# Reading a Binding Site Through Substitutions: A Nanobody Against Treponema NinG

## The target and its site

Our target is the bacteriophage lambda NinG protein, in a version from Treponema; the sequence shown may be only one domain of it. The binder is a nanobody, a single antibody domain that reaches its target mainly through three loops, CDR1, CDR2 and CDR3.

Target sequence: MRRHKIPIEKVQTAFNNAIKRRDCRCMIKDYEPCYGQLECSHFFTVGSNPALRFYPPNAYTQCSKHHWKHHNVWKYGDNLISYQGWLEEHHKQDLEKMEVLRHRYIKYDDDLKAEIIRLCNADKLDELQKLIEEKLQ

Starting nanobody: QVQLQESGGGLVQPGGSLRLSCAASGSISSFLFTGWYRQAPGKQRELVAAIFSDGDIAYADSVKGRFTISRDNAKNTVYLQMNSLKPEDTAVYYCTAFSDPPYRQYWGQGTQVTVSS

The predicted pose of the binder on its target:
């Protein structure tokens, strides 16, 4: 089987697109009006949490306005639609699991990158979640 | 490219008011938001207020109730009305505009606001 280098950004594009297809809408849409294009938003940032870079519970779709607001306005206070508050309300078990997993090591070699892309393109995000959890053990 | 020109800064006593203006060389309704950041000496640049193209507004907690952002699309101008000014509001105020797409942030050259006795 022939090896080739897969840029991490190609994996990121496939992942981001799969998240946007999973969600089809901004996570805040039912709470206030949306504006701008749909974007994939990571809760635990990729730079500080490489273990969760392609972990589907760490990403939800936001419009440009709400993506900006989550990073610049809703960081503090009692806003019920903050990203942390939203996760605590709707995905608490995932959030608790991510607090443990985010400190673990993972190496994204070309075989893993190819499998992540395959699962993302096939819209198999549940299988991707299990794959990442197995790699983080 | 987009050019942003601030005006209206100056020296004012605590409790006073100032109105900042920012004239843009392009249509301000085409940005995701336009707004104001400020930077005090030795501190990081921080958000003050933003007005989104759909009319939604965001304020930093430290200025809520005292500052009001507004715009005049016909004049391509964004305003910041600053009331009940405090010495802590002393900073260089920068007009900003943000587009997405393309992902770009534009800045003015800044205007000094000084609140002092």
């Amino acid at each position: 089987m022939r090896r080739h280098k897969i840029p991490i950004e190609k994996v990121q594009t496939a992942f981001n697109n799969a998240i946007k297809r999973r969600d089809c809408r901004c996570m805040i849409k039912d709470y206030e009006p949306c504006y701008g294009q749909l974007e994939c938003s990571h809760f635990f940032t990729v730079g500080s949490n490489p273990a969760l870079r392609f972990y589907p519970p760490n990403a939800y779709t936001q419009c440009s306005k709400h993506h900006w607001k989550h990073h610049n306005v809703w960081k503090y206070g009692d806003n019920l639609i903050s990203y942390q508050g939203w996760l605590e309300e709707h995905h608490k078990q995932d959030l608790e699991k991510m607090e443990v997993l985010r400190h673990r090591y993972i190496k994204y070699d070309d075989d893993l990158k190819a499998e992540i892309i395959r699962l993302c393109n096939a819209d198999k995000l549940d299988e991707l979640q299990k794959l990442i959890e197995e790699k983080l053990q | 490219q987009v050019q942003l020109q601030e005006s209206g800064g100056g020296l004012v006593q605590p409790g006073g008011s100032l109105r900042l203006s920012c004239a843009a060389s392009g249509s301000i309704s085409s940005f995701l938001f336009t707004g104001w950041y400020r930077q005090a000496p030795g501190k990081q640049r921080e958000l003050v207020a933003a007005i989104f193209s759909d009319g939604d507004i965001a304020y930093a907690d430290s200025v809520k109730g005292r500052f009001t952002i507004s715009r005049d699309n016909a004049k391509n101008t964004v305003y910041l009305q600053m009331n009940s000014l405090k010495p802590e509001d002393t900073a260089v105020y920068y007009c900003t505009a943000f587009s997405d797409p393309p992902y770009r942030q534009y800045w003015g050259q800044g205007t000094q606001v000084t609140v002092s006795s």

Residues are numbered sequentially along each chain. Every structure and every binding effect discussed here is computed; none has been measured.

The site has two faces. One is a helix presenting S64, K65, W68, K69, N72 and V73: a broad aromatic ring, two positive charges and a small greasy patch. The other is a loop and strand region with E32, C34, Y35, G36, Q37 and E39, which adds another aromatic ring and two negative charges.

In the starting model, the binder's L32 (CDR1) packs against target Y35, S64 and K65. F33 (CDR1), L47 (framework), A50 and F52 (both CDR2) gather around W68, with F52 also reaching K65 and K69. S53 and D54 (CDR2) lie against Y35. D54 forms a salt bridge with K65, and D56 (CDR2) forms them with K65 and K69. In CDR3, D100 hydrogen-bonds to Q37, and P101 packs against that same residue.

Each variant is judged against the best design so far, which we call the template.

## D100S

We begin in CDR3, with the substitution D100S. It is predicted to impair binding, and the template stays as it is.

In the template, D100 hydrogen-bonds to target Q37, although its negative charge also sits near that of E39. Serine removes the charge, which might look like a relief. But the model gives no dependable placement for S100, so we cannot say what replaces the old contact. Serine is shorter than aspartate, and a plausible inference is that it serves Q37 less well.

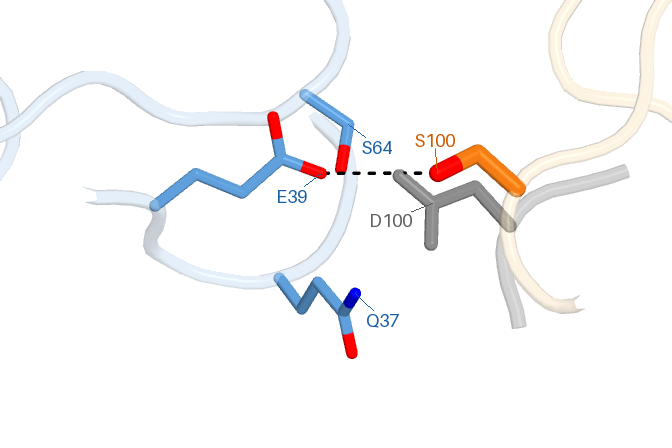
In this close-up of D100S, the old side chain is gray, the new one orange, and target residues Q37, E39 and S64 are blue. Each close-up shows one of several predicted models, with close polar atoms joined by dashes; the text counts only contacts that most of the models share.

## L32Y/S53I/D54Q

Next, three substitutions arrive together: L32Y in CDR1, with S53I and D54Q in CDR2. Predicted affinity falls sharply, and the template is unchanged.

All three positions touch target Y35 beforehand. L32 also packs against S64 and K65, and D54 has its salt bridge with K65. None of the new side chains is placed with confidence. Glutamine is neutral, so it cannot keep that salt bridge, which may be part of the loss. The variant cannot tell us how the damage divides among the three.

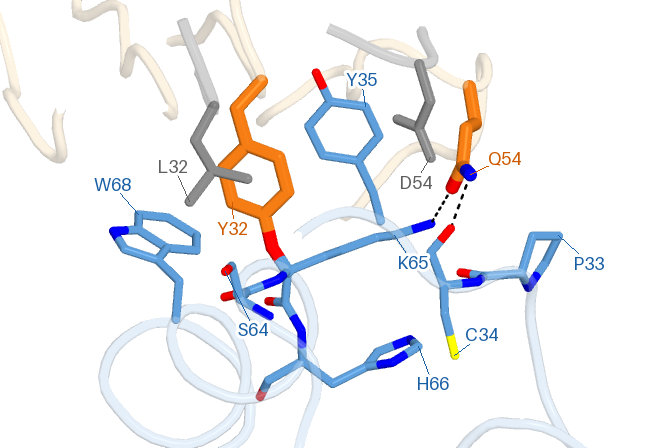
A close-up of L32Y and D54Q, with target residues P33, C34, Y35, S64, K65, H66 and W68.

## L32V

Now L32 changes alone, to valine. This variant ranks far lower than the template, which we keep.

Valine is still hydrophobic, but it is smaller than leucine. L32 fills a spot between target residues Y35, S64 and K65, and the model offers no reliable position for V32 there. The likely reading is that greasiness alone is not enough, and that the shorter side chain fills the spot poorly.

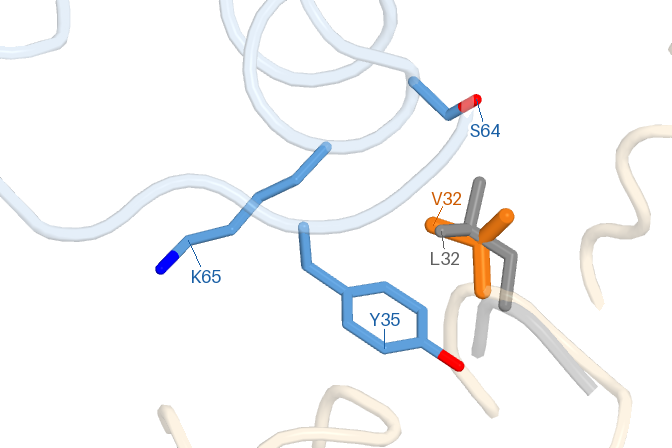
A close-up of L32V beside target residues Y35, S64 and K65.

## P101K

Back to CDR3, where P101 becomes lysine. The substitution is predicted to be beneficial, so K101 joins the template.

Residue 101 packs against target Q37 both before and after. What changes is its neighbor, D100. Its side-chain hydrogen bond to Q37 gives way to one from its backbone, and D100 now also packs against S64 and hydrogen-bonds to it. The gain may therefore come from how the loop settles around D100 more than from any new contact by the lysine itself.

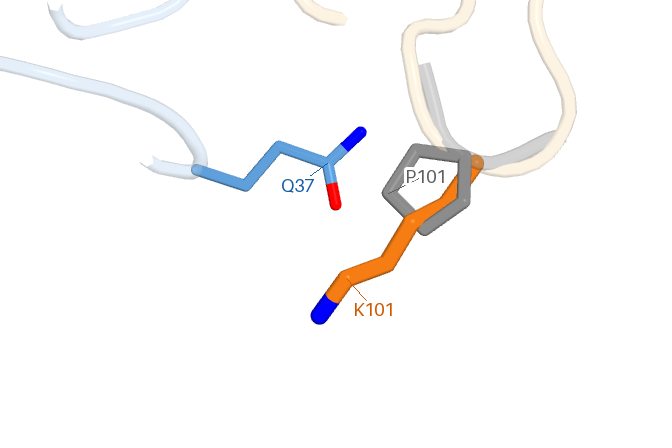
A close-up of P101K next to target residue Q37.

## S53I

With K101 in place, S53I is tried on its own. It is predicted to diminish binding strongly, and the template holds.

S53 is a small polar residue lying against target Y35. Isoleucine is much bulkier and branched, and no trustworthy pose emerges for it. An aromatic neighbor might seem to invite a greasy partner, but the likelier inference is that there is little room here for a large one.

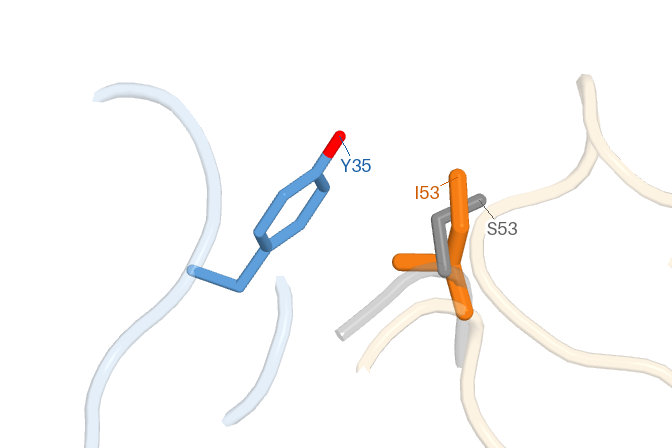
A close-up of S53I facing target residue Y35.

## L32E

We return to position 32, this time with glutamate. Predicted affinity drops by a wide margin, and leucine stays.

One might hope that a negative charge would pair with target K65. The model does not support that hope with any confident placement of E32. Leucine's contacts with Y35, S64 and K65 are those of a hydrophobic side chain, and putting a charge in its place probably costs more than K65 can repay.

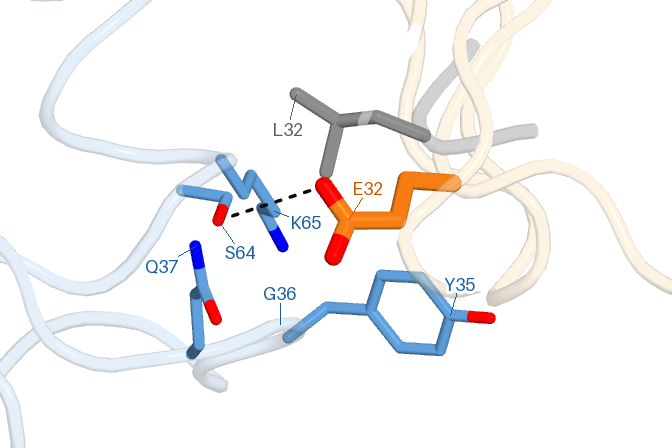
A close-up of L32E among target residues Y35, G36, Q37, S64 and K65.

## F33H

Next door in CDR1, F33 becomes histidine. The variant ranks far below the template, so phenylalanine remains.

F33 packs against target W68, the large ring at the center of the helix face. Histidine also has a ring, but a smaller and more polar one, and its position is not predicted with confidence. The inference is that W68 favors a fully hydrophobic aromatic partner here.

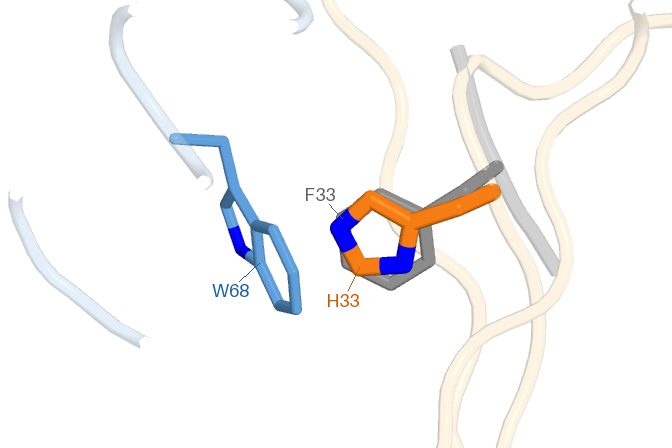
A close-up of F33H with target residue W68.

## F98Y

The substitution F98Y adds a single hydroxyl group in CDR3. It is predicted to improve binding, and Y98 is carried forward.

Neither F98 nor Y98 makes a lasting contact with the target. Elsewhere, the binder's Y103 gains a hydrogen bond to target Q37, while K101 no longer packs against that residue. One contact gained and one lost do not clearly explain the result. Any benefit may be indirect, through the shape of the loop.

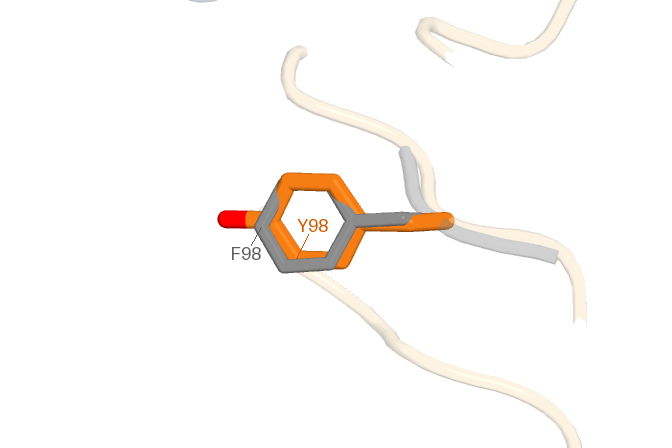
A close-up of F98Y, where no target residue is close enough to be drawn.

## A58F

At the far edge of CDR2, A58 becomes phenylalanine. This is predicted to be strongly deleterious, and alanine stays.

A58 only grazes target W68 and V73. F58 does pack against V73, so the substitution wins a real hydrophobic contact. At the same time, the binder's D56 stops packing against K65. A reasonable inference is that the large ring crowds this edge, and that the new contact does not cover the cost.

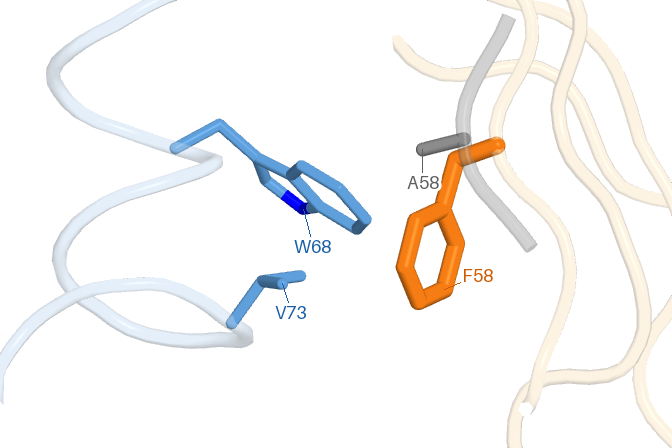
A close-up of A58F near target residues W68 and V73.

## D56E

D56E keeps the negative charge and lengthens the side chain by one carbon. Even so, predicted affinity falls steeply, and the template is retained.

D56 forms salt bridges with target K65 and K69 and packs against K65, while tolerating the like charge of E32 nearby. E56 has the same charge but no confidently modelled position. Since charge is conserved, length is the natural suspect: the shorter acid seems to suit this spot between two lysines and a glutamate.

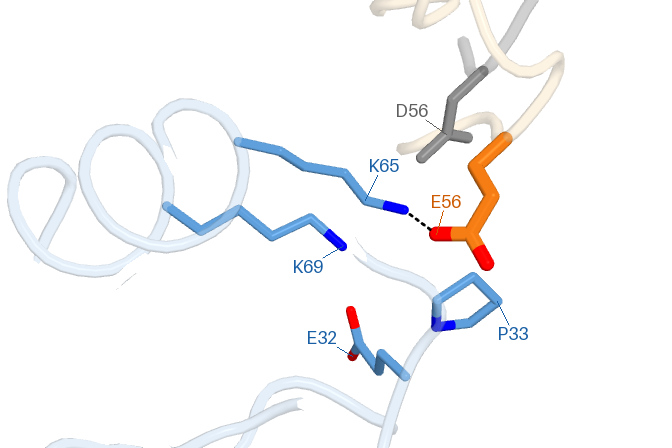
A close-up of D56E with target residues E32, P33, K65 and K69.

## L32F

Position 32 is tested again, now with phenylalanine. The variant ranks much lower, and L32 is kept.

Phenylalanine is hydrophobic, as leucine is, but larger and flat. The template's contacts with target Y35, S64 and K65 are not replaced by any the model can place reliably. Given how V32 fared, the spot appears to be particular about size and shape as well as greasiness.

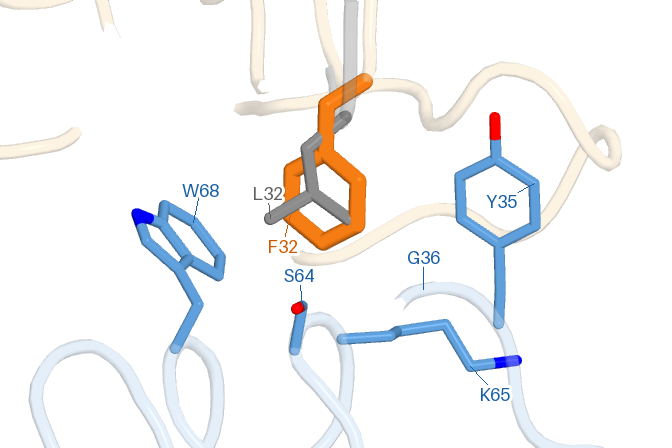
A close-up of L32F with target residues Y35, G36, S64, K65 and W68.

## S53G/A58V/P102D

Three substitutions come together here: S53G and A58V in CDR2, and P102D in CDR3. The combination is predicted to boost binding, and all three enter the template.

V58 now packs against target V73, where alanine barely reached. G53 has only a faint contact with Y35, and residue 102 has no steady contact either way. There are losses too: F52 no longer packs against K69, the D100 backbone gives up its hydrogen bond to Q37, and Y103 gives up one to E39. The V58 contact is a plausible contributor, being hydrophobic against hydrophobic, but the credit cannot be divided.

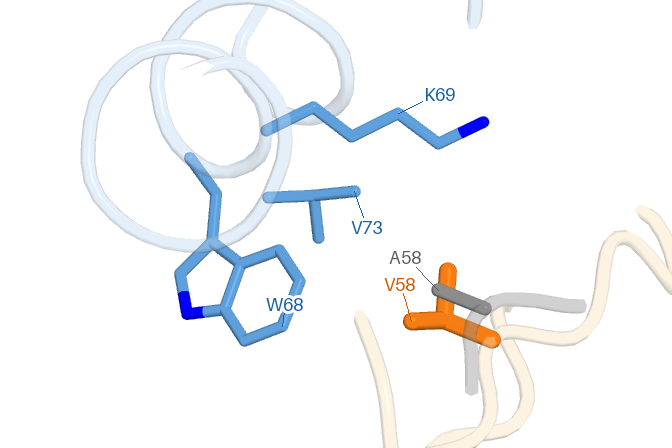
A close-up of A58V with target residues W68, K69 and V73.

## S29F/F52L/Y103L

The next variant joins S29F in CDR1, F52L in CDR2 and Y103L in CDR3. It is predicted to diminish binding greatly, and the template stands.

L52 still packs against target K65 but loses W68, perhaps because it has no aromatic ring to offer. F29 and L103 have no steady contacts. The damage also spreads: L32 no longer packs against K65, and D100 loses both its hydrogen bond to the backbone of Q37 and its packing against S64. A50 picks up W68, which does not make up the difference. The three effects remain entangled.

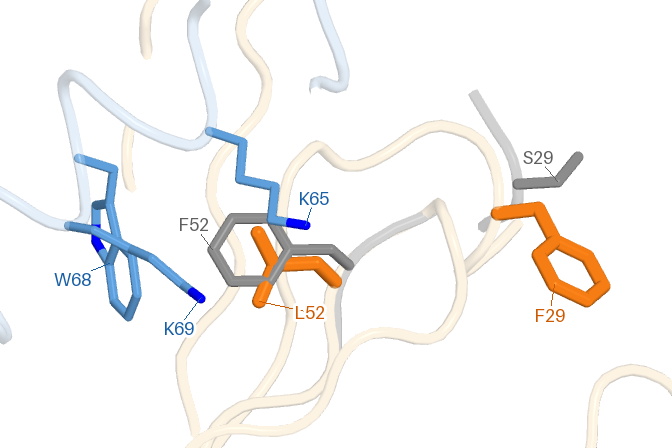
A close-up of F52L and S29F with target residues K65, W68 and K69.

## F31W/L32A/D100E

Here F31W and L32A in CDR1 meet D100E in CDR3. Predicted affinity falls by a large amount, and the template is unchanged.

W31 touches target Y35 as lightly as F31 did. A32 keeps only faint contact with Y35 and S64 and loses K65, as expected of such a small side chain. E100 holds the hydrogen bond to the backbone of Q37 and packs against G36 and Q37, but gives up S64. Other contacts appear: the binder's Y37 hydrogen-bonds to N72, A50 packs against W68, and F52 against K69. They do not rescue the variant, and no single substitution can be blamed.

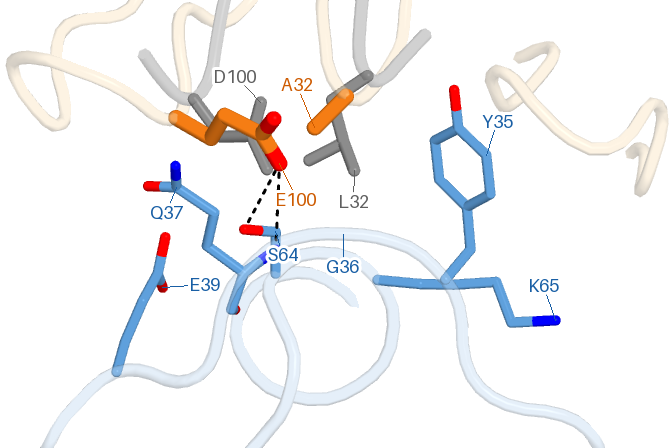
A close-up of D100E and L32A with target residues Y35, G36, Q37, E39, S64 and K65.

## G53A

G53A adds just one methyl group. It is predicted to impair binding, and glycine stays.

On paper the contacts improve: A53 packs against target Y35, where G53 only brushed it, and F52 regains K69. The contacts therefore do not explain the drop. Perhaps even a methyl group is slightly too much beside Y35, though that is only an inference.

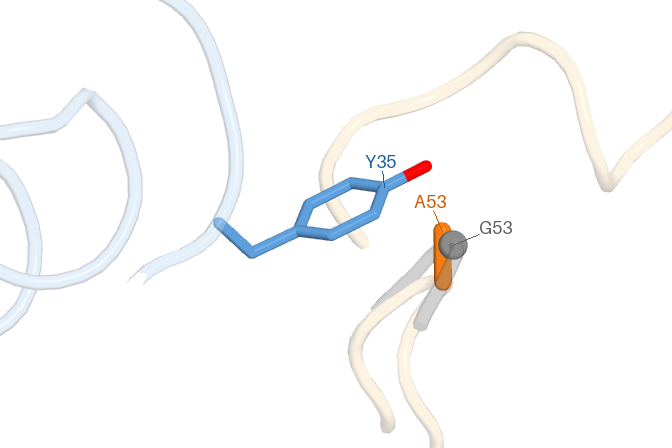
A close-up of G53A beside target residue Y35.

## F52W/G53M/V58D

The last variant alters three CDR2 positions: F52W, G53M and V58D. It ranks far lower, and the template is kept.

There are gains to see. W52 packs against target K65, W68 and K69, M53 packs against Y35, D58 forms a salt bridge with K69, and Y98 reaches W68. But V58's packing against V73 is gone, L32 loses K65, and L47 loses W68. D58 places a charge where a hydrophobic side chain met V73, which may contribute, although the three substitutions cannot be separated.

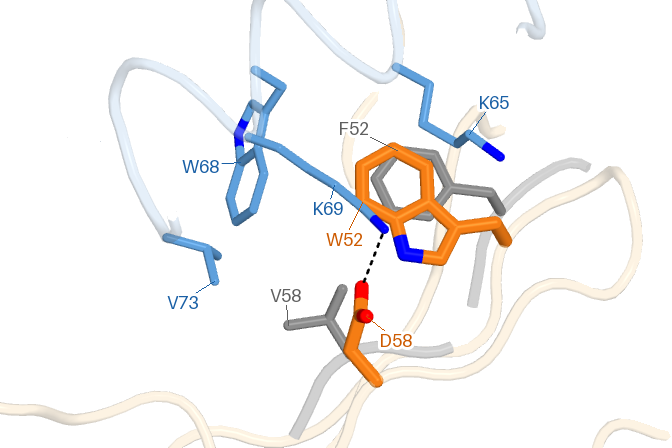
A close-up of F52W and V58D with target residues K65, W68, K69 and V73.

## The final design

The best design overall is therefore the template that emerged from S53G/A58V/P102D, which also carries P101K and F98Y. It is predicted to bind far better than the starting nanobody, and its interface is modelled with confidence.

Final nanobody: QVQLQESGGGLVQPGGSLRLSCAASGSISSFLFTGWYRQAPGKQRELVAAIFGDGDIVYADSVKGRFTISRDNAKNTVYLQMNSLKPEDTAVYYCTAYSDKDYRQYWGQGTQVTVSS

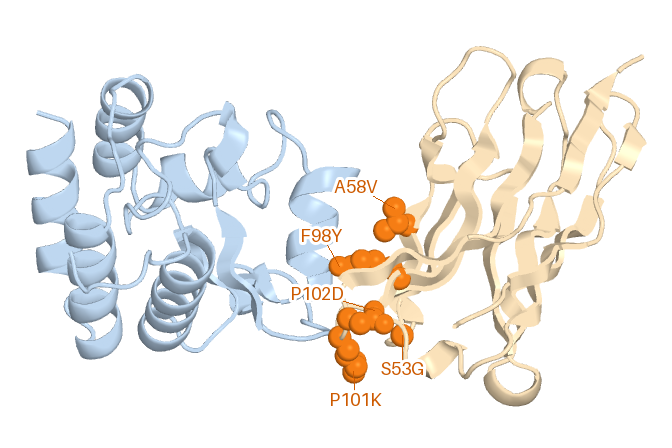
The whole final complex, with the target pale blue, the binder pale orange, and the side chains that differ from the start shown as orange spheres.

## What this target wants from a binder

The predictions favor a hydrophobic core set against the helix. Position 32 wants leucine: valine, glutamate and phenylalanine each fail there alone, and tyrosine and alanine fail in company. Position 33 wants phenylalanine against W68, not histidine. Position 52 probably wants phenylalanine too, though leucine and tryptophan were tried only alongside other changes. L47 also packs against W68, but was never varied.

Around that core, the target's lysines call for acids of the right length. D56 answers K65 and K69, and glutamate is a poor stand-in. D54 pairs with K65, and its value is likely but not isolated. D100 serves Q37 and S64; serine is worse there, while glutamate's effect is blurred by its companions.

At position 53, beside Y35, the predictions favor keeping things small. Isoleucine and alanine both lower the ranking, and glycine is the best supported choice. Position 58 seems to suit a modest hydrophobic residue such as valine near V73, while phenylalanine is too much. Lysine at 101 and tyrosine at 98 are favored, for reasons the contacts only partly reveal.

What should a designer avoid? Bulk beside Y35, polar or resized replacements in the hydrophobic core, and the assumption that more contacts mean a better binder. Several variants here gain contacts and are still predicted to bind less well.